# Shaping a nanobody against an I42 family protease inhibitor

The starting design is a 114-residue nanobody whose three binding loops, CDR1, CDR2 and CDR3, rest on a surface made mostly of β-strands. That surface belongs to the target, a protease inhibitor I42 family protein from an Ignavibacteriota bacterium. Every structure and binding outcome described here is predicted by computation, not measured.

Target sequence: MDDQKLIITNDSDGKTFMINQNNYFIVRLVENPTTGFQWELERIHDNILSLEQETFIQPVDEGMGASGFKEYLFYAKSPGKQYIKFKNWRAWEGEESAIDNFHIIIEVIK

Starting design: QVQLVESGGGLVQAEGSLRLSCLVSGDYGGLGLLGWYRQAPGKQREFVARISGSGDTNYADSVRGRFTISKDNSKKTLYLQMGSLQPEDTAVYYCRLLGLTDYWGQGTQVTVSS

Residues are numbered sequentially along each chain, not by an antibody scheme.

In CDR1, binder Leu33 lies on a patch formed by target Tyr24, Leu73 and Tyr75. CDR2 reaches target Asn22, Glu52 and Tyr75, and its Asp56 pairs with target Lys77. In CDR3, Leu98 leans on target Tyr24, while Arg96 and Asp102 form salt bridges with target Asp3 and Lys5, respectively. Each step applies one or more swaps to the binder, always starting from the running best.

## 1. Leu33→Ile

Problem: What does Leu33→Ile, which moves a side-chain branch in CDR1, do to the design?

Solution: It ranks about the same, and Leu33 stays. Both isomers rest against target Tyr24, Leu73 and Tyr75, so this patch seems to accept either hydrophobic shape.

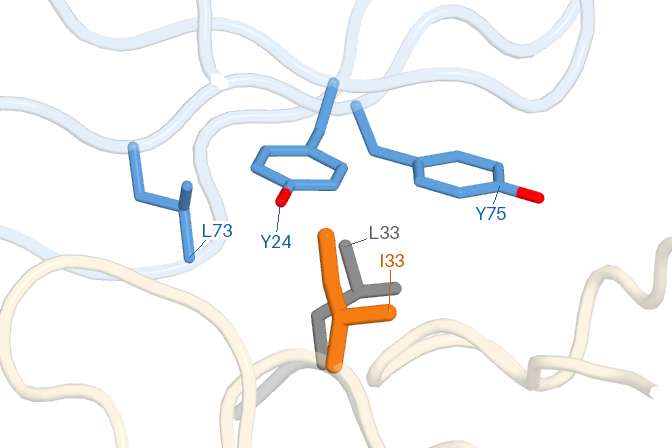
Leu33→Ile, with the old side chain in gray, the new one in orange, and target Tyr24, Leu73 and Tyr75 in blue. The close-ups each come from a single predicted structure, whose polar contacts are dashed; the text goes by what most predictions agree on, which may be fewer bonds.

## 2. Arg50→His/Leu98→Ile/Leu100→Ser

Problem: How does Arg50→His/Leu98→Ile/Leu100→Ser, spanning CDR2 and CDR3, fare?

Solution: Computed binding goes up, and this becomes the running best. Binder Arg50 hydrogen-bonds to the backbone of target Asn22, whereas His50 lies against target Tyr75 and hydrogen-bonds to it. Binder Ile98 keeps target Tyr24 and adds Leu73.

At position 100, leucine covers target Ile26, Gln53, Thr55 and Glu71, a largely polar group. Serine gives up that packing, keeps the backbone hydrogen bond to target Lys5, and adds bonds to target Gln53 through its backbone and Glu71 through its hydroxyl. A small polar residue plausibly suits these neighbours, though no single swap can take the credit.

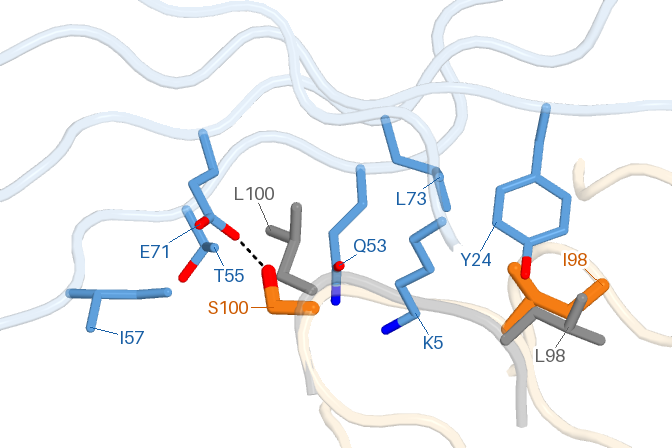
Leu100→Ser and Leu98→Ile with target Lys5, Tyr24, Gln53, Glu71 and Leu73.

## 3. Ile98→Trp

Problem: What follows when Ile98→Trp puts a large aromatic ring in CDR3?

Solution: The variant ranks worse and is dropped. Binder Ile98 fits against target Tyr24 and Leu73, but with tryptophan the nanobody cannot be placed reliably. The indole may be too bulky for a space that accepts leucine or isoleucine.

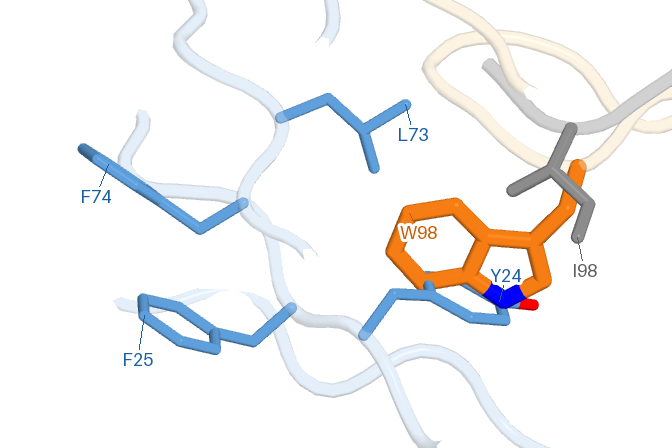
Ile98→Trp, laid onto the earlier design's pose, beside target Tyr24, Phe25, Leu73 and Phe74.

## 4. Gly99→Asp/Ser100→Thr

Problem: Gly99→Asp/Ser100→Thr adds a charge and a methyl group to CDR3. What is the effect?

Solution: The design is far inferior by the score, and neither swap is kept. In the running best, the Gly99 backbone bonds to target Lys5, and Ser100 to target Gln53 and Glu71. The variant has no dependable modelled arrangement. Larger side chains might distort this stretch of loop, but the two effects cannot be separated.

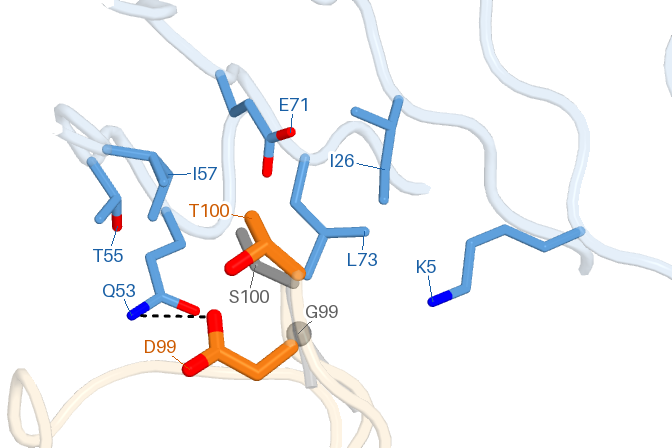
Gly99→Asp/Ser100→Thr near target Lys5, Gln53, Thr55 and Glu71.

## 5. Gly99→Ser/Thr101→Lys

Problem: How does the same loop respond to Gly99→Ser/Thr101→Lys?

Solution: Computed binding goes down sharply, so the running best stands. Binder Gly99 bonds to target Lys5 and Thr101 only grazes it; after the swaps, the binder's position is uncertain. The new lysine could repel target Lys5, or the loop may prefer glycine's backbone freedom.

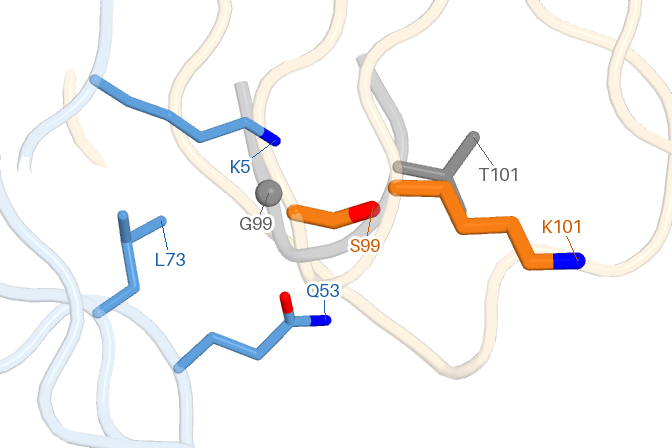
Gly99→Ser/Thr101→Lys with target Lys5, Gln53 and Leu73.

## 6. Asp56→Glu

Problem: What happens when Asp56→Glu lengthens a CDR2 acid by one carbon?

Solution: Computed binding is essentially unchanged, and Asp56 remains. Its salt bridge with target Lys77 gives way to simple packing, and binder Leu33 loses contact with target Glu52. The exact geometry of this charge pair appears to matter little.

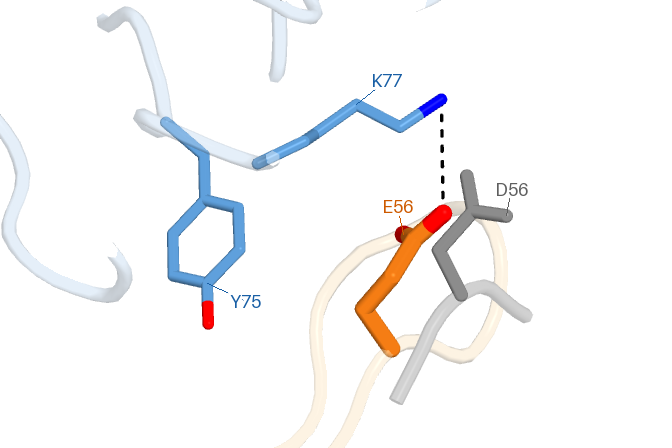
Asp56→Glu beside target Tyr75 and Lys77.

## 7. Ser52→Gly

Problem: Ser52→Gly removes a small CDR2 side chain. Where does that leave the design?

Solution: It ranks worse, and serine is retained. Binder Ser52 only brushes target Ser50 and Glu52, and glycine still brushes the latter, so the contacts explain little. Glycine may leave the loop too flexible.

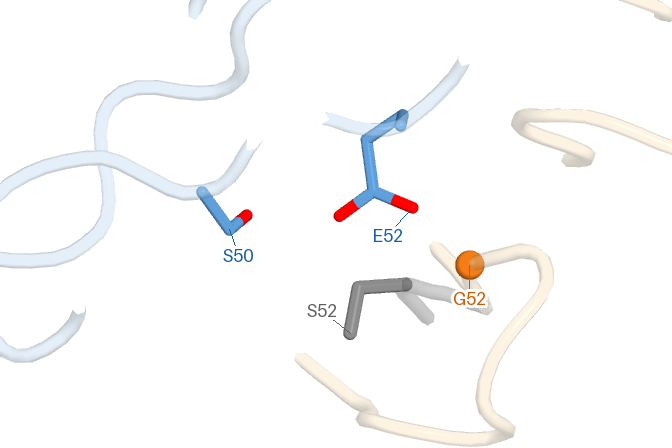
Ser52→Gly next to target Ser50 and Glu52.

## 8. Asp102→Tyr

Problem: What comes of trading a CDR3 acid for an aromatic ring with Asp102→Tyr?

Solution: The variant ranks far worse and is set aside. Binder Asp102 forms a salt bridge with target Lys5, which neutral tyrosine cannot replace, and no trustworthy complex emerges. Lost charge, added bulk or both could be responsible.

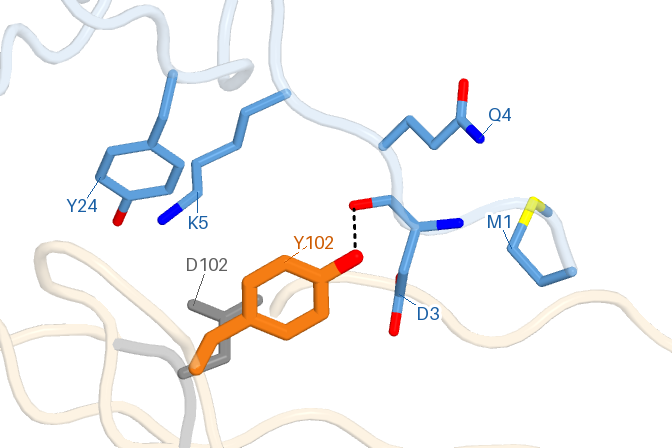
Asp102→Tyr with target Met1, Asp3, Gln4, Lys5 and Tyr24.

## 9. Thr57→Asp

Problem: How does an extra acid in CDR2, Thr57→Asp, affect the design?

Solution: Computed binding goes up greatly, giving a new running best. Neither residue holds a steady contact with the target. Elsewhere, binder Asp56 gains packing against target Lys77, Ser100 loses its backbone bond to target Lys5, and binder Arg96 comes near that same lysine, a like charge. These mixed changes do not explain so large a gain; an effect on loop shape or longer-range electrostatics is possible.

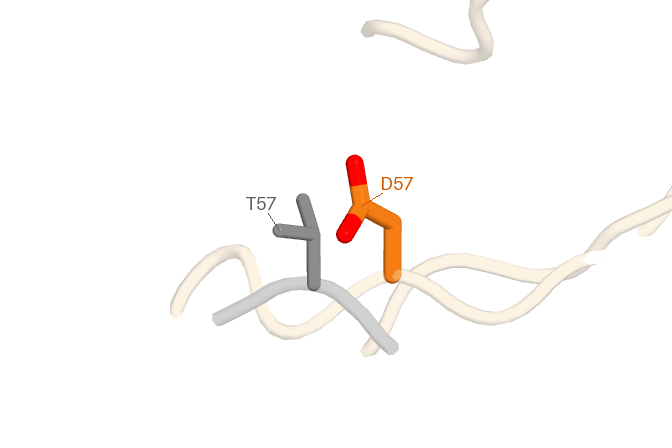
Thr57→Asp, with no target residue close enough to be drawn.

## 10. Ser52→Leu/Ile98→Glu/Ser100→Asp

Problem: What does Ser52→Leu/Ile98→Glu/Ser100→Asp do, with more bulk in CDR2 and two new acids in CDR3?

Solution: It is far inferior by the score and is discarded. Beforehand, binder Ser52 rests on target Tyr75, Ile98 rests on target Tyr24, and Ser100 bonds to target Gln53 and Glu71. Afterwards, the prediction settles on no clear placement. Binder Asp100 probably repels target Glu71, and Glu98 may suit an aromatic surface poorly, but neither is tested alone.

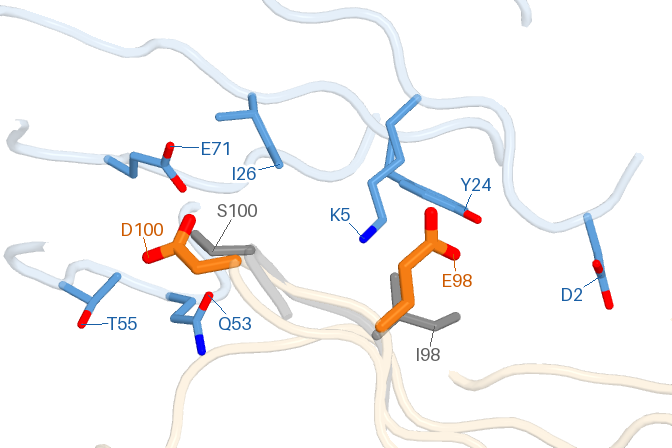
Ser100→Asp and Ile98→Glu, laid onto the earlier design's pose, near target Lys5, Tyr24, Gln53 and Glu71.

## 11. Ser54→Asp/Asp56→Ser/Gly99→Asp

Problem: Ser54→Asp/Asp56→Ser/Gly99→Asp moves one acid along CDR2 and adds another to CDR3. How does it compare?

Solution: It ranks worse and is not carried forward. Binder Asp54 takes over the salt bridge to target Lys77, and Ser56 hydrogen-bonds to that lysine. However, target Lys5 loses both its bond to the backbone of binder residue 99 and its salt bridge with Asp102. Binder Leu33 also leaves target Tyr24. These losses seem to outweigh new contacts, such as binder Phe47 on target Asn22.

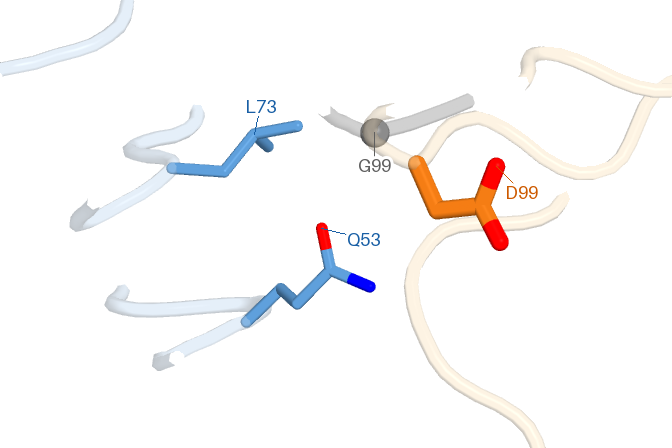
Gly99→Asp beside target Gln53 and Leu73.

## 12. His50→Arg/Asp56→Tyr/Asn58→Leu

Problem: What results from His50→Arg/Asp56→Tyr/Asn58→Leu, all within CDR2?

Solution: Computed binding goes down steeply, and the running best holds. Binder His50, Asp56 and Asn58 together engage target Asn22, Tyr75 and Lys77. In the variant, Tyr56 and Leu58 find no lasting partner, while Arg50 turns to target Tyr24 and Glu52. The nanobody shifts, bringing its Leu31 onto target Ile26, Gln53 and Thr55 and taking its Leu33 off both target tyrosines. The polar CDR2 contacts may therefore help set its orientation.

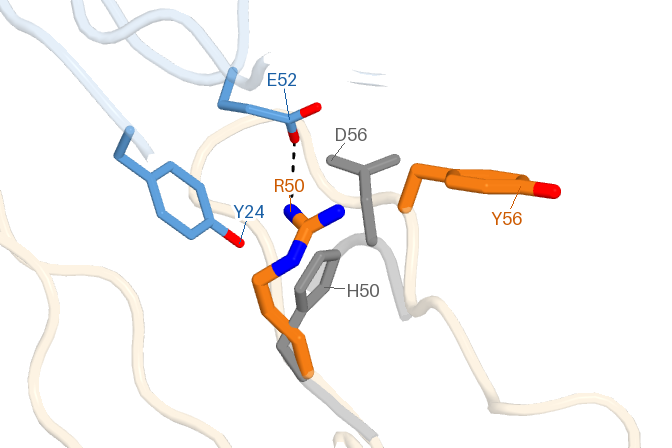
His50→Arg and Asp56→Tyr, with the old binder laid onto the new pose, near target Tyr24 and Glu52.

## 13. Leu31→Gly/Leu33→Ile

Problem: How does CDR1 respond to Leu31→Gly/Leu33→Ile?

Solution: The design is superior by the score and becomes the running best. Binder Leu31 has no stable partner, while Gly31 lightly touches target Glu52 and Gln53. Its neighbour Gly32 gains a backbone-to-backbone hydrogen bond with target Glu52, and Ile33 adds target Leu73 to its packing. Trimming residue 31 may let the loop settle against the strand. Leu33→Ile alone is neutral in step 1, but in a different background, so the credit stays with the pair.

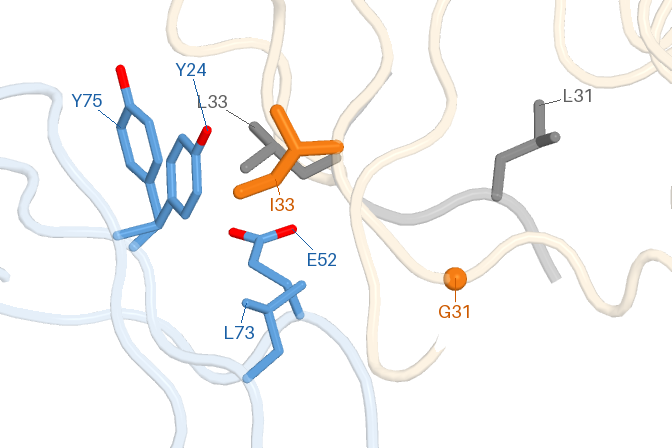
Leu31→Gly/Leu33→Ile with target Tyr24, Glu52, Leu73 and Tyr75.

## 14. Ser54→Ile/Arg96→Pro

Problem: What is the effect of Ser54→Ile/Arg96→Pro, in CDR2 and at the base of CDR3?

Solution: The variant ranks worse, and both swaps are dropped. Binder residue 54 stays at the fringe of the interface either way. Proline cannot make Arg96's hydrogen bond to target Tyr24, and the nanobody moves: Gly32 loses its bond to target Glu52, and Ile33 leaves target Tyr24 and Tyr75. Proline is the likelier cause, although this step does not isolate it.

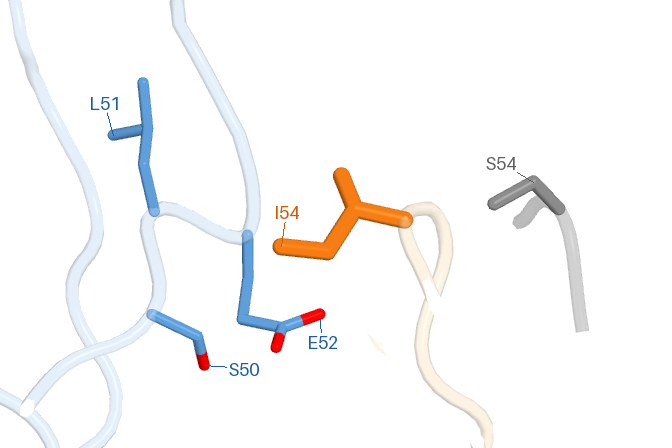
Ser54→Ile, with the old binder laid onto the new pose, beside target Ser50, Leu51 and Glu52.

## 15. Arg96→Gln

Problem: What about Arg96→Gln, which keeps this CDR3 position polar but makes it neutral?

Solution: It ranks far worse, so arginine stays. Binder Arg96 hydrogen-bonds to target Tyr24, and with glutamine no reliable docking is found. This single swap suggests that arginine's reach or charge matters, perhaps also because target Asp3, its partner in the starting design, lies nearby.

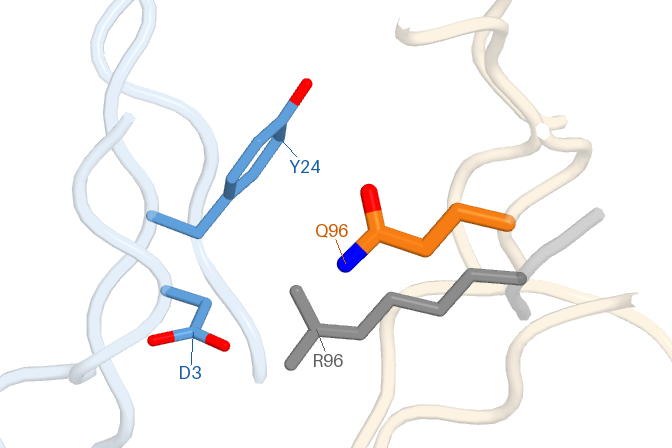
Arg96→Gln with target Asp3 and Tyr24.

## 16. Ile33→Leu/Asn58→Asp/Ser100→Phe

Problem: Ile33→Leu/Asn58→Asp/Ser100→Phe alters all three loops. How does it fare?

Solution: It is far inferior by the score and is not kept. Binder Phe100 spreads over target Ile26, Gln53, Thr55, Glu71 and Tyr72, but without serine's hydrogen bonds. Binder Leu33 retains only target Tyr75, Asp58 lacks asparagine's bond to target Asn22, and Arg96 loses its bond to target Tyr24. Broader packing at one spot apparently cannot repay these combined losses.

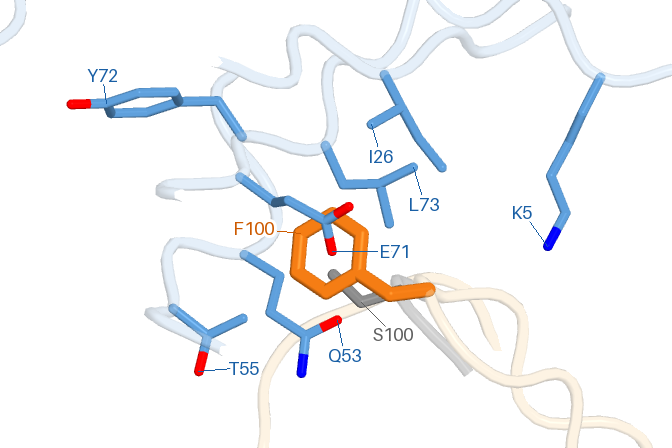
Ser100→Phe among target Ile26, Gln53, Thr55, Glu71 and Tyr72.

## 17. His50→Leu/Gly53→Lys/Ile98→Val

Problem: What does His50→Leu/Gly53→Lys/Ile98→Val do across CDR2 and CDR3?

Solution: Computed binding goes down a long way, leaving the running best in place. Binder Leu50 still lies against target Tyr24 and Tyr75, but cannot reproduce histidine's hydrogen bonds to target Asn22 and Tyr75. Binder Lys53 keeps the backbone bond to target Glu52 and adds packing without a salt bridge, while Val98 still meets target Tyr24. The missing histidine bonds are a plausible cause, though the other swaps may contribute.

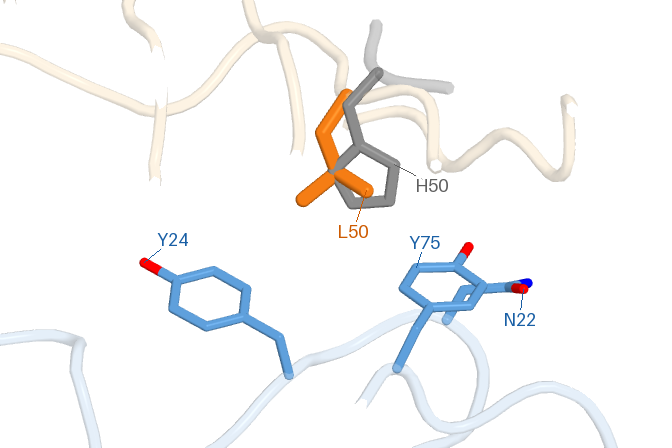
His50→Leu beside target Asn22, Tyr24 and Tyr75.

## 18. Asp57→Ser/Ser100→Arg

Problem: What happens when Asp57→Ser/Ser100→Arg makes CDR2 and CDR3 more positive?

Solution: The design ranks far worse, and neither swap is adopted. Binder Arg100 merely skims target Gln53 and Thr55, losing serine's hydrogen bonds and forming no salt bridge with target Glu71. Binder residue 57 makes only glancing contact either way, but serine removes the aspartate favored in step 9. Both changes could be costly.

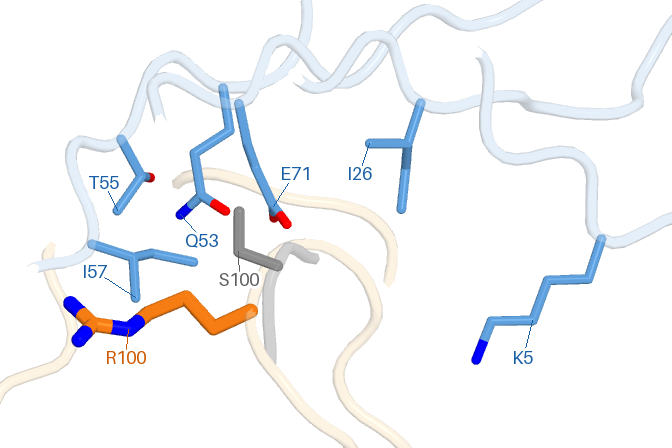
Ser100→Arg near target Lys5, Gln53, Thr55 and Glu71.

## The overall best and what the target wants

The overall best is the design from step 13, which ranks far better than the start and has a confidently predicted interface. It carries Leu31→Gly/Leu33→Ile/Arg50→His/Thr57→Asp/Leu98→Ile/Leu100→Ser.

Final design: QVQLVESGGGLVQAEGSLRLSCLVSGDYGGGGILGWYRQAPGKQREFVAHISGSGDDNYADSVRGRFTISKDNSKKTLYLQMGSLQPEDTAVYYCRLIGSTDYWGQGTQVTVSS

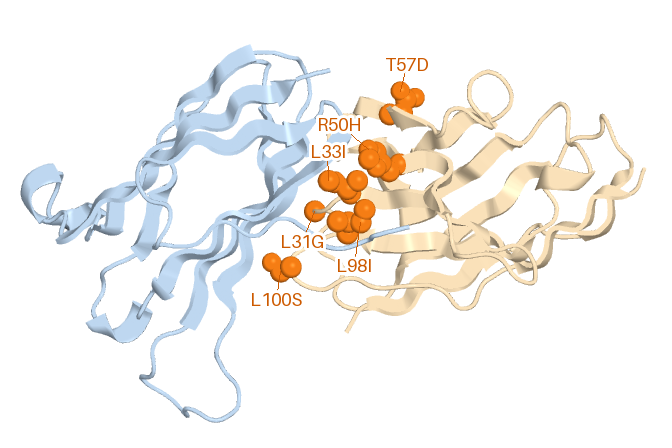
The whole final complex, with the target in pale blue, the binder in pale orange and the side chains that differ from the start as orange spheres.

The predictions favor medium-sized aliphatic side chains at binder positions 33 and 98, covering the target's Tyr24, Leu73 and Tyr75 patch. Around it they favor polar partners: binder His50 for target Tyr75 and Asn22, Asn58 for target Asn22, an acid at 56 for target Lys77, and a small serine at 100 for target Gln53 and Glu71. Glycines at binder positions 32, 53 and 99 supply backbone bonds to target Glu52 and Lys5.

Single swaps give the firmest evidence. They support binder Arg96 facing target Tyr24, Asp102 facing target Lys5, serine over glycine at 52, and Asp57, although it scarcely meets the target.

The predictions disfavor tryptophan at 98, glutamine at 96 and tyrosine at 102. Less certainly, because those swaps come in combinations, they disfavor replacing Gly99, putting bulk or charge at 100, and exchanging CDR2's hydrogen-bonding side chains for hydrophobic ones.